# Minibinder variants against an HflD homolog

The starting design was a helical minibinder of 76 residues, and its target was the high frequency lysogenization protein HflD homolog from Saccharophagus degradans.

Target sequence: MSKSWRELTIAFAGIVLATKQVAQLAKTGYLKTDEFETSVRSLFERNPASTEATYGSGHNLAEAFEELEKLLNNHRDPRNADLLRYVLGVLHLQKKLIKRKEMLYVIGNRLEKAETQAQHFGITHDNVISNIAEIYTDTLSKFPYRIQVTGEATYLQQTRVASQIRVLLLAAIRSATLWRQLGGSRWQLLLYRNQMAKHTHELYLEFKR

Starting binder sequence: SDFEEDVEEAVEAIREADPERARYLIRAFFNFLENGGDDVFALLAFRVLMRFFRGDPRMRRRARRAYRRFRRRRAQ

Modelled complex:
Amino acid sequence: MSKSWRELTIAFAGIVLATKQVAQLAKTGYLKTDEFETSVRSLFERNPASTEATYGSGHNLAEAFEELEKLLNNHRDPRNADLLRYVLGVLHLQKKLIKRKEMLYVIGNRLEKAETQAQHFGITHDNVISNIAEIYTDTLSKFPYRIQVTGEATYLQQTRVASQIRVLLLAAIRSATLWRQLGGSRWQLLLYRNQMAKHTHELYLEFKR
Amino acid sequence: SDFEEDVEEAVEAIREADPERARYLIRAFFNFLENGGDDVFALLAFRVLMRFFRGDPRMRRRARRAYRRFRRRRAQ
Repeated sequence: MSKSWRELTIAFAGIVLATKQVAQLAKTGYLKTDEFETSVRSLFERNPASTEATYGSGHNLAEAFEELEKLLNNHRDPRNADLLRYVLGVLHLQKKLIKRKEMLYVIGNRLEKAETQAQHFGITHDNVISNIAEIYTDTLSKFPYRIQVTGEATYLQQTRVASQIRVLLLAAIRSATLWRQLGGSRWQLLLYRNQMAKHTHELYLEFKR
Repeated sequence: SDFEEDVEEAVEAIREADPERARYLIRAFFNFLENGGDDVFALLAFRVLMRFFRGDPRMRRRARRAYRRFRRRRAQ
């Protein structure tokens, strides 16, 4: 049973959202709190009413759709090289993770606990973010392959920035998991790149308002 | 490898598809070999067709011919 291109494109935009946020944090040390919250909340949405509800609404993905369209149309542009590398690395790690059921169970249980803390202390509270970042360290960082985040050492050396990046990488992998659950695959992405770009443009116009 | 897993996923998708969908996918993979410009996807398409048509010498010869023509176009 194939899933609609709308749902596939929304889930993939979730990957682009989080990985673009990784790139921004790594290079500037700054990410707006409400933008960071979109990705953090997506980690807690287990049974969303629609694919875009994972992210609160499709309006929270408007810039991600714009960036995804640029990536699909200009994938060889050197200005997209870091973003593309992060996206491909997320897809790679997600494929490794899905084969490790014990690790998936650990992630799920610890995210439930972090969600309880978030309800009490606030979703971007330092302790909540630290606990989510530790999930990534205790699971995904154990694979031999690691996504190499490039940027300014001044920012990457800060514990706050490193923790936020780990949370965003986990959120990107959650979106990659959703994308695969909807029937997404890398060979489909290559085969239907132009069709996906058309749907991305339509979603951008729909949600940019 | 991720590449080999992508090949296997695509082959299985063709095998599980109804006949009309399967013919569409096969045609799309051949079309990418014949008209595509991406080295990585051309290799993926070639490997998918060779794996899917195991035991079909005619279709395998067609895939090899298409891939050889792709390689010559890239060399020029």

All structures and outcomes were computed rather than measured, with each effect judged by comparing predicted interfaces.

In the starting model, binder helix 1 presented acidic side chains to a basic part of the target. Binder Asp2 and Asp6 formed salt bridges with target Arg186, and Asp2 also hydrogen-bonded to target His92. Binder Glu5 and Glu9 paired with target Lys95, with Glu5 reaching target Lys99 as well.

Nearby, target Trp187 lay against binder Ala10, Ala13, Leu25, Phe29 and Leu44. Binder Tyr24, Ala28 and Phe41 covered the adjoining helical surface of target Leu190, Leu191 and Tyr192. Target Arg76, in a loop, paired with binder Asp38 but also sat near the like charge of binder Arg74.

## 1. D2Q

Predicted affinity fell with D2Q, at the start of helix 1. Binder Asp2 had bridged target His92 and Arg186, whereas the glutamine variant could not be placed reliably. Glutamine can hydrogen-bond but carries no charge, so losing the attraction to Arg186 was a plausible cause. The starting sequence remained the working design.

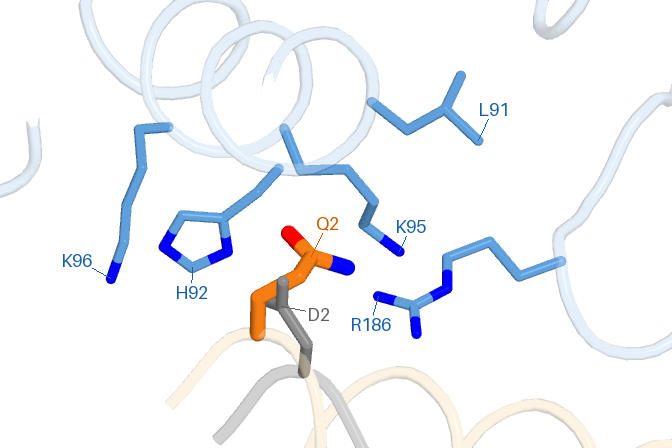
D2Q near target His92 and Arg186, with the old side chain in gray, the new one in orange and target residues in blue. These views use one predicted model apiece and draw its polar contacts as dashes; the text counts only contacts that most of the models share.

## 2. R21E/L25I

The helix 2 pair R21E/L25I was disfavored by the calculation and set aside. Binder Glu21 hydrogen-bonded to target Tyr192, which arginine had only grazed, while residue 25 switched from target Trp187 to Leu191.

Binder Asp2 gained salt bridges to target Lys96 and Lys99 but lost its hydrogen bond to His92, and binder Glu9 lost its pairing with target Lys95. This rearrangement may have outweighed the gains, although neither mutation could be blamed individually.

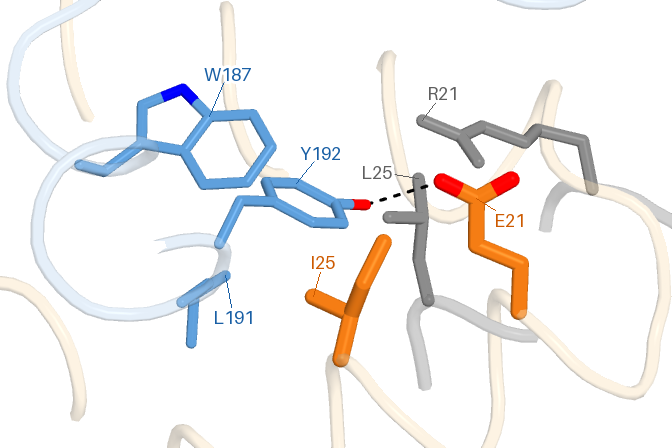
R21E/L25I beside target Trp187, Leu191 and Tyr192.

## 3. F32V/G37D

With F32V/G37D, predicted affinity rose slightly, and the candidate became the working design. Binder residue 32, in helix 2, made only marginal contact with target Leu191 as either phenylalanine or valine. Loop residue 37 had no consistent target partner before or after. The contacts did not explain the small gain.

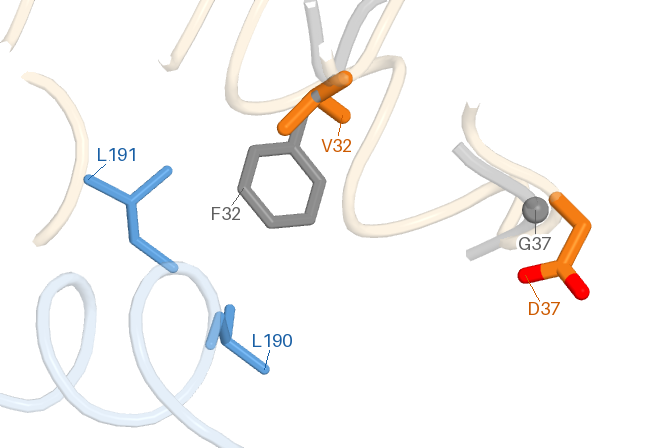
F32V/G37D, shown with target Leu190 and Leu191.

## 4. L25I/F29A/G36D

L25I/F29A/G36D was predicted to stabilize the complex, and all three mutations were carried forward. In binder helix 2, Ile25 kept leucine's contact with target Trp187. Phe29 had rested on target Trp187 and Leu191, whereas Ala29 hardly reached Leu191. In the binder loop, Asp36 formed a salt bridge with target Arg193 where glycine had no lasting partner.

Elsewhere, binder Tyr24 gained a hydrogen bond to target Gln195, binder Ala28 shifted from target Leu191 to Tyr192, and binder Val32 settled against Leu191. The new charge pair and a reseating of helix 2 may both have contributed.

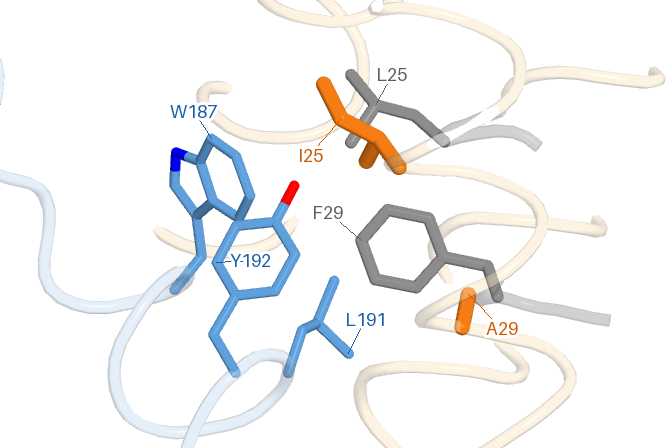
L25I and F29A with target Trp187, Leu191 and Tyr192.

## 5. Y24K

Y24K, in helix 2, left predicted affinity essentially unchanged and was not adopted. Binder Tyr24 had lain against target Tyr192 and hydrogen-bonded to Gln195, while lysine merely brushed Tyr192. Binder Asp2 gained packing against target His92. Either the tyrosine's contacts were worth little or their loss was offset.

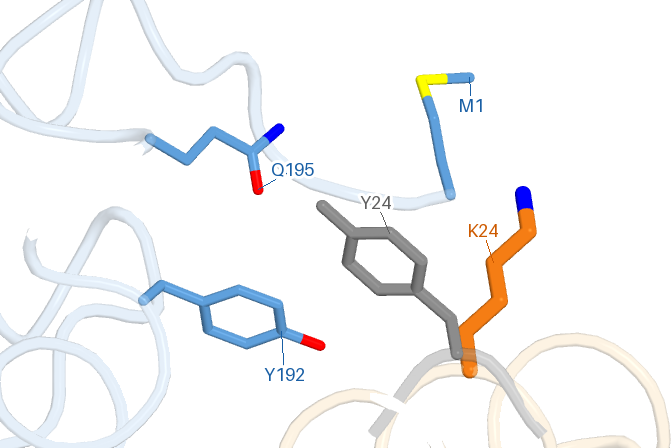
Y24K near target Met1, Tyr192 and Gln195.

## 6. A10Y/V32M/D37Q

The calculation strongly disfavored A10Y/V32M/D37Q, so the working design was kept. Binder Ala10 in helix 1 had touched target Trp187, binder Val32 had touched target Leu191, and Asp37 in the binder loop had no steady partner. No dependable pose emerged for the candidate. Crowding of Trp187 by the much larger tyrosine was one possible cause, but the three mutations could not be separated.

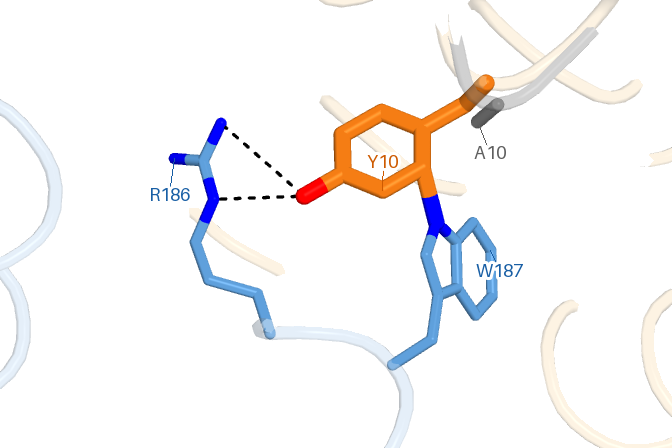
A10Y by target Arg186 and Trp187, with the old binder laid onto the new pose.

## 7. E5W/A13D/D36Q

Predicted affinity fell sharply for E5W/A13D/D36Q, which was dropped. Binder Glu5 and Asp36 had formed salt bridges with target Lys95 and Arg193, respectively, and binder Ala13 in helix 1 had met target Trp187. The new arrangement was too uncertain to read. Chemically, the candidate removed acids from basic partners and placed one beside a largely nonpolar ring, and any of these changes could have been costly.

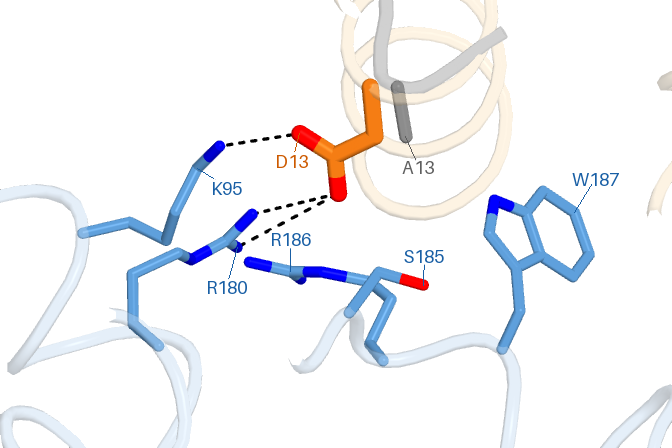
A13D near target Lys95, Arg180 and Trp187, with the old binder superimposed on the new pose.

## 8. A10Y/V32Y

A10Y/V32Y was predicted to destabilize the complex greatly and was not retained. Large aromatic side chains replaced binder Ala10 and Val32, which had fitted against target Trp187 and Leu191, and the binder no longer had a well-defined position. Sharing A10Y with candidate 6 pointed toward limited room at position 10, though both candidates also altered position 32.

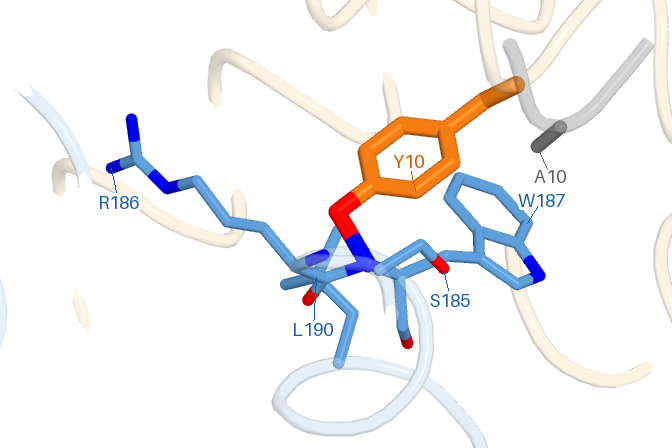
A10Y among target Ser185, Arg186, Trp187 and Leu190.

## 9. E9L/A28V

E9L/A28V brought a large fall in predicted affinity, leaving the working design as it was. Binder Glu9 in helix 1 had paired with target Lys95 and Arg180, while binder Ala28 in helix 2 had sat against target Tyr192. The candidate's contacts could not be assigned with confidence. Leucine cannot form salt bridges, and a branched valine might have crowded the helix contact, so either mutation could have been responsible.

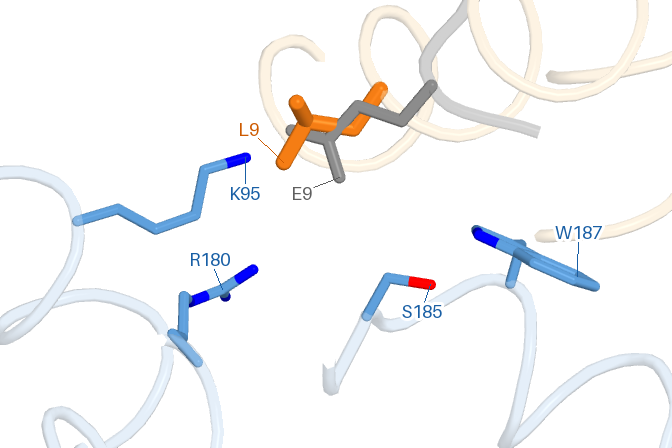
E9L with target Lys95, Arg180, Ser185 and Trp187.

## 10. E5Y/A13Y

The helix 1 pair E5Y/A13Y was heavily disfavored by the calculation and discarded. Binder Tyr5 traded glutamate's salt bridge with target Lys95 for a hydrogen bond and packing, and binder Tyr13 still met target Trp187. Binder Glu9 and Arg21 gained hydrogen bonds to target Ser185 and Ser4, respectively.

However, binder Asp2 lost its hydrogen bond to target His92 and its salt bridge to Arg186, and binder Asp6 no longer lay against that arginine. Accommodating the tyrosines appeared to disturb interactions worth more than those gained.

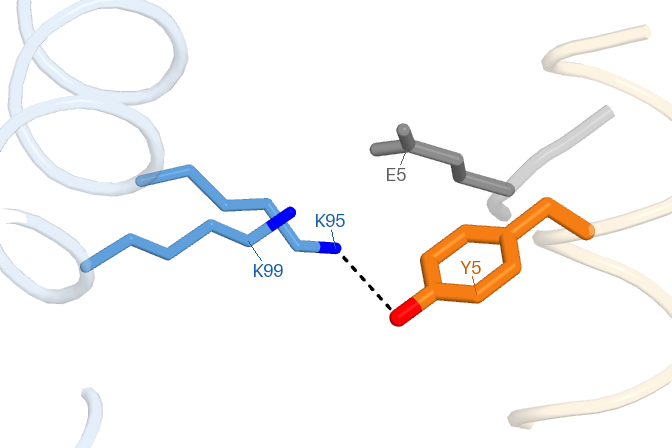
E5Y beside target Lys95 and Lys99.

## 11. I25Y/F41D

For I25Y/F41D, predicted affinity fell steeply, and neither mutation was kept. Binder Ile25 had contacted target Trp187, and binder Phe41 in helix 3 had leaned on target His75, Leu190 and Arg193. The calculation found no trustworthy placement for the candidate. Tyrosine may have been too large beside Trp187, or aspartate poorly suited to the nonpolar Leu190.

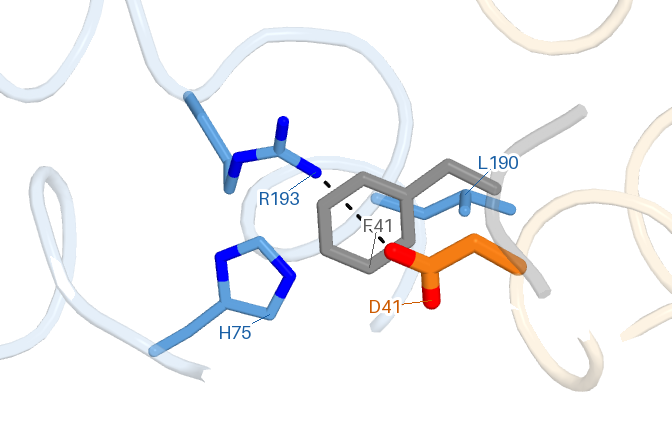
F41D with target His75, Leu190 and Arg193.

## 12. I25L

I25L, which restored the starting residue, was predicted to destabilize the complex markedly, so isoleucine stayed. Binder Leu25 still contacted target Trp187 and also reached Tyr192, and the binder loop gained contacts with target Arg76. Meanwhile, binder Ala28 lost its packing with target Tyr192, as did binder Leu44 with target Leu191.

This single mutation showed a preference for isoleucine in this background, although L25I had been part of a disfavored pair in candidate 2. The two residues differ in where they branch, suggesting that shape influenced how their neighbors were seated.

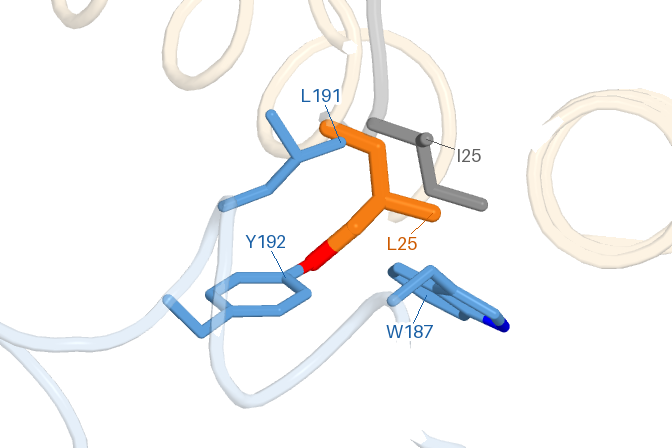
I25L against target Trp187, Leu191 and Tyr192.

## 13. D2E

The calculation disfavored D2E, and aspartate was retained. Binder Asp2 had made a hydrogen bond to target His92 and a salt bridge to Arg186, whereas Glu2 made only a backbone hydrogen bond with Arg186. Binder Phe3 and Asp6 picked up target Leu190, while binder Leu44 lost target Trp187. Because the charge was preserved, the result suggested that side-chain length also mattered here.

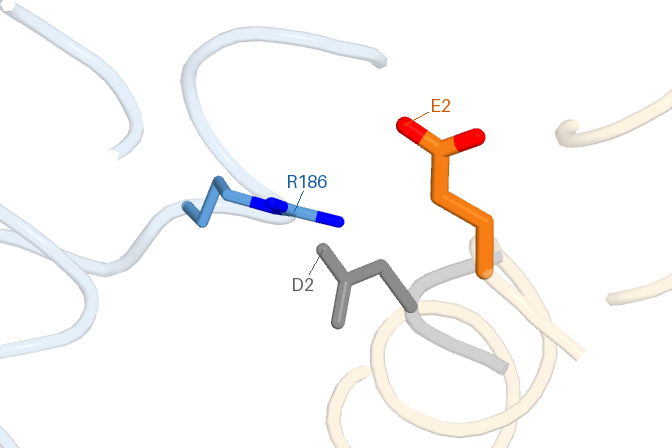
D2E at target Arg186, with the old binder overlaid on the new pose.

## 14. E9W

Predicted affinity fell substantially with E9W, which was not carried forward. Binder Glu9 had formed salt bridges with target Lys95 and Arg180, and the tryptophan variant gave no reliable pose. As in candidate 9, a hydrophobic residue had replaced the acid. Both results fitted a need for negative charge, although added bulk could also have mattered.

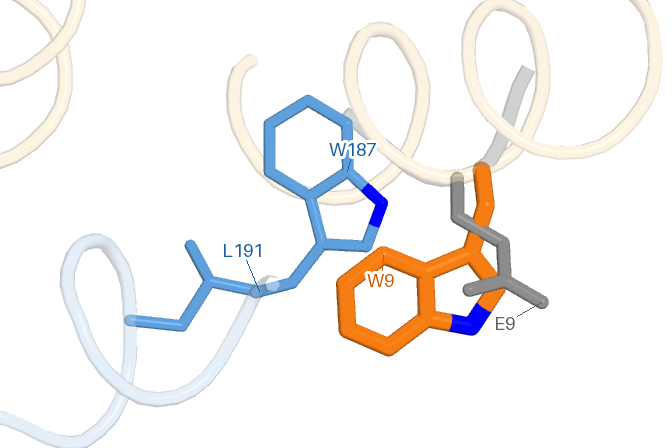
E9W near target Trp187 and Leu191, with the old binder laid onto the new pose.

## 15. A10F

A10F was strongly disfavored by the calculation and set aside. The methyl group of binder Ala10 had rested directly on target Trp187, and with phenylalanine the binder's placement became uncertain. With no accompanying mutation, this supported the inference from candidates 6 and 8 that position 10 lacked room for an aromatic ring.

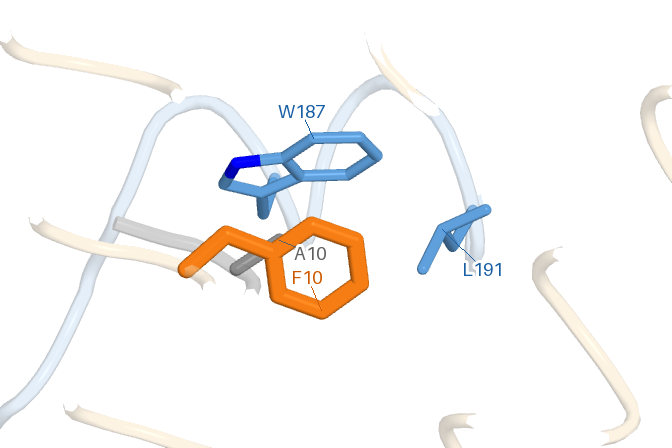
A10F beside target Trp187 and Leu191.

## 16. D2Q/A10V

D2Q/A10V was predicted to destabilize the complex, and the working design stood. Binder Gln2 scarcely reached target Arg186 and lacked aspartate's hydrogen bond to His92. Binder Val10 maintained contact with target Trp187, but binder Leu44 lost it, and binder Glu5 lost its salt bridge to target Lys95. Valine seemed easier to accommodate than an aromatic ring, but its own effect remained unclear because D2Q alone had already been disfavored.

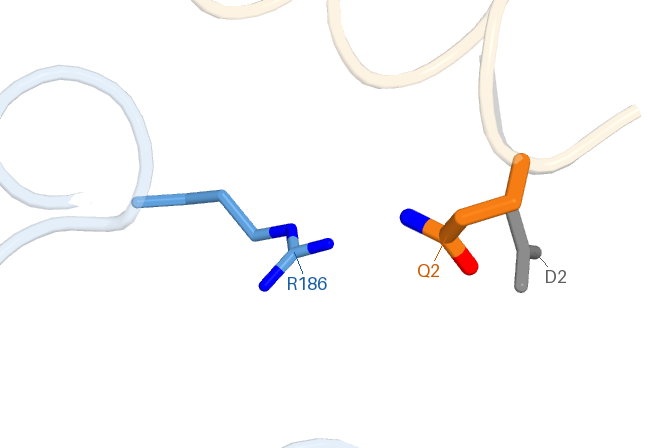
D2Q at target Arg186, with the old binder superimposed on the new pose.

## 17. F41A

With F41A, predicted affinity rose sharply, and the candidate became the working design. Binder Phe41 had contacted target His75, Leu190 and Arg193. Alanine kept only Leu190, which neighboring binder Val40 now touched too. Removing the ring may have let helix 3 settle more comfortably on the target. Unlike the aspartate in candidate 11, alanine reduced the size while keeping the position nonpolar.

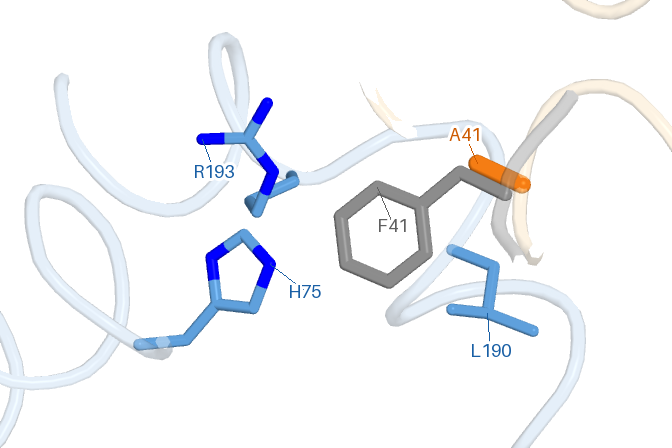
F41A with target His75, Leu190 and Arg193.

## The final design

Candidate 17 ranked best overall, with predicted affinity far above that of the start and a confidently modelled interface. It carried L25I/F29A/F32V/G36D/G37D/F41A.

Final binder sequence: SDFEEDVEEAVEAIREADPERARYIIRAAFNVLENDDDDVAALLAFRVLMRFFRGDPRMRRRARRAYRRFRRRRAQ

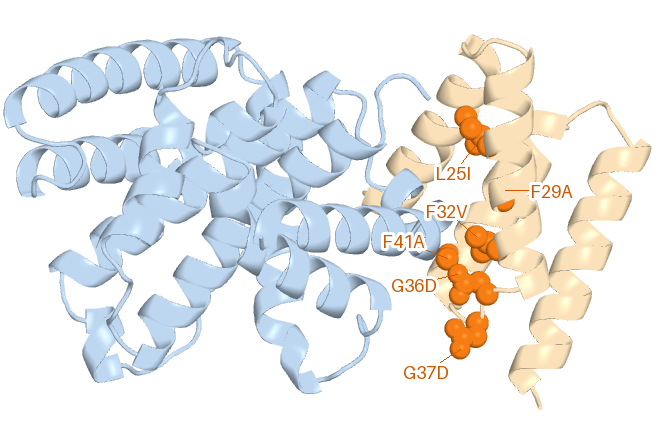
The whole final complex, with the target in pale blue, the binder in pale orange and side chains that differ from the start as orange spheres.

## What this target wants from a binder

The predictions favored an acidic face on binder helix 1, with Asp2, Glu5, Asp6 and Glu9 facing target His92, Lys95 and Arg186. The evidence was clearest for Asp2, where both charge and length appeared important, and for Glu9. In the final model, binder loop residues Asp36, Asp37 and Asp38 also paired with target Arg193 and Arg76, though their individual value was not isolated.

Around target Trp187, Leu190, Leu191 and Tyr192, the predictions favored compact nonpolar side chains. Single mutations supported binder Ala10, Ile25 and Ala41, while Ala13, Ala28, Val32, Val40 and Leu44 completed that surface. Binder position 24 tolerated lysine in place of tyrosine.

The changes to avoid, by these predictions, were neutralizing the helix 1 acids, lengthening Asp2, and adding aromatic bulk or, less certainly, charge to the nonpolar face. The calculation favored a close fit of modest side chains flanked by matched charges, even where a larger residue touched more of the target.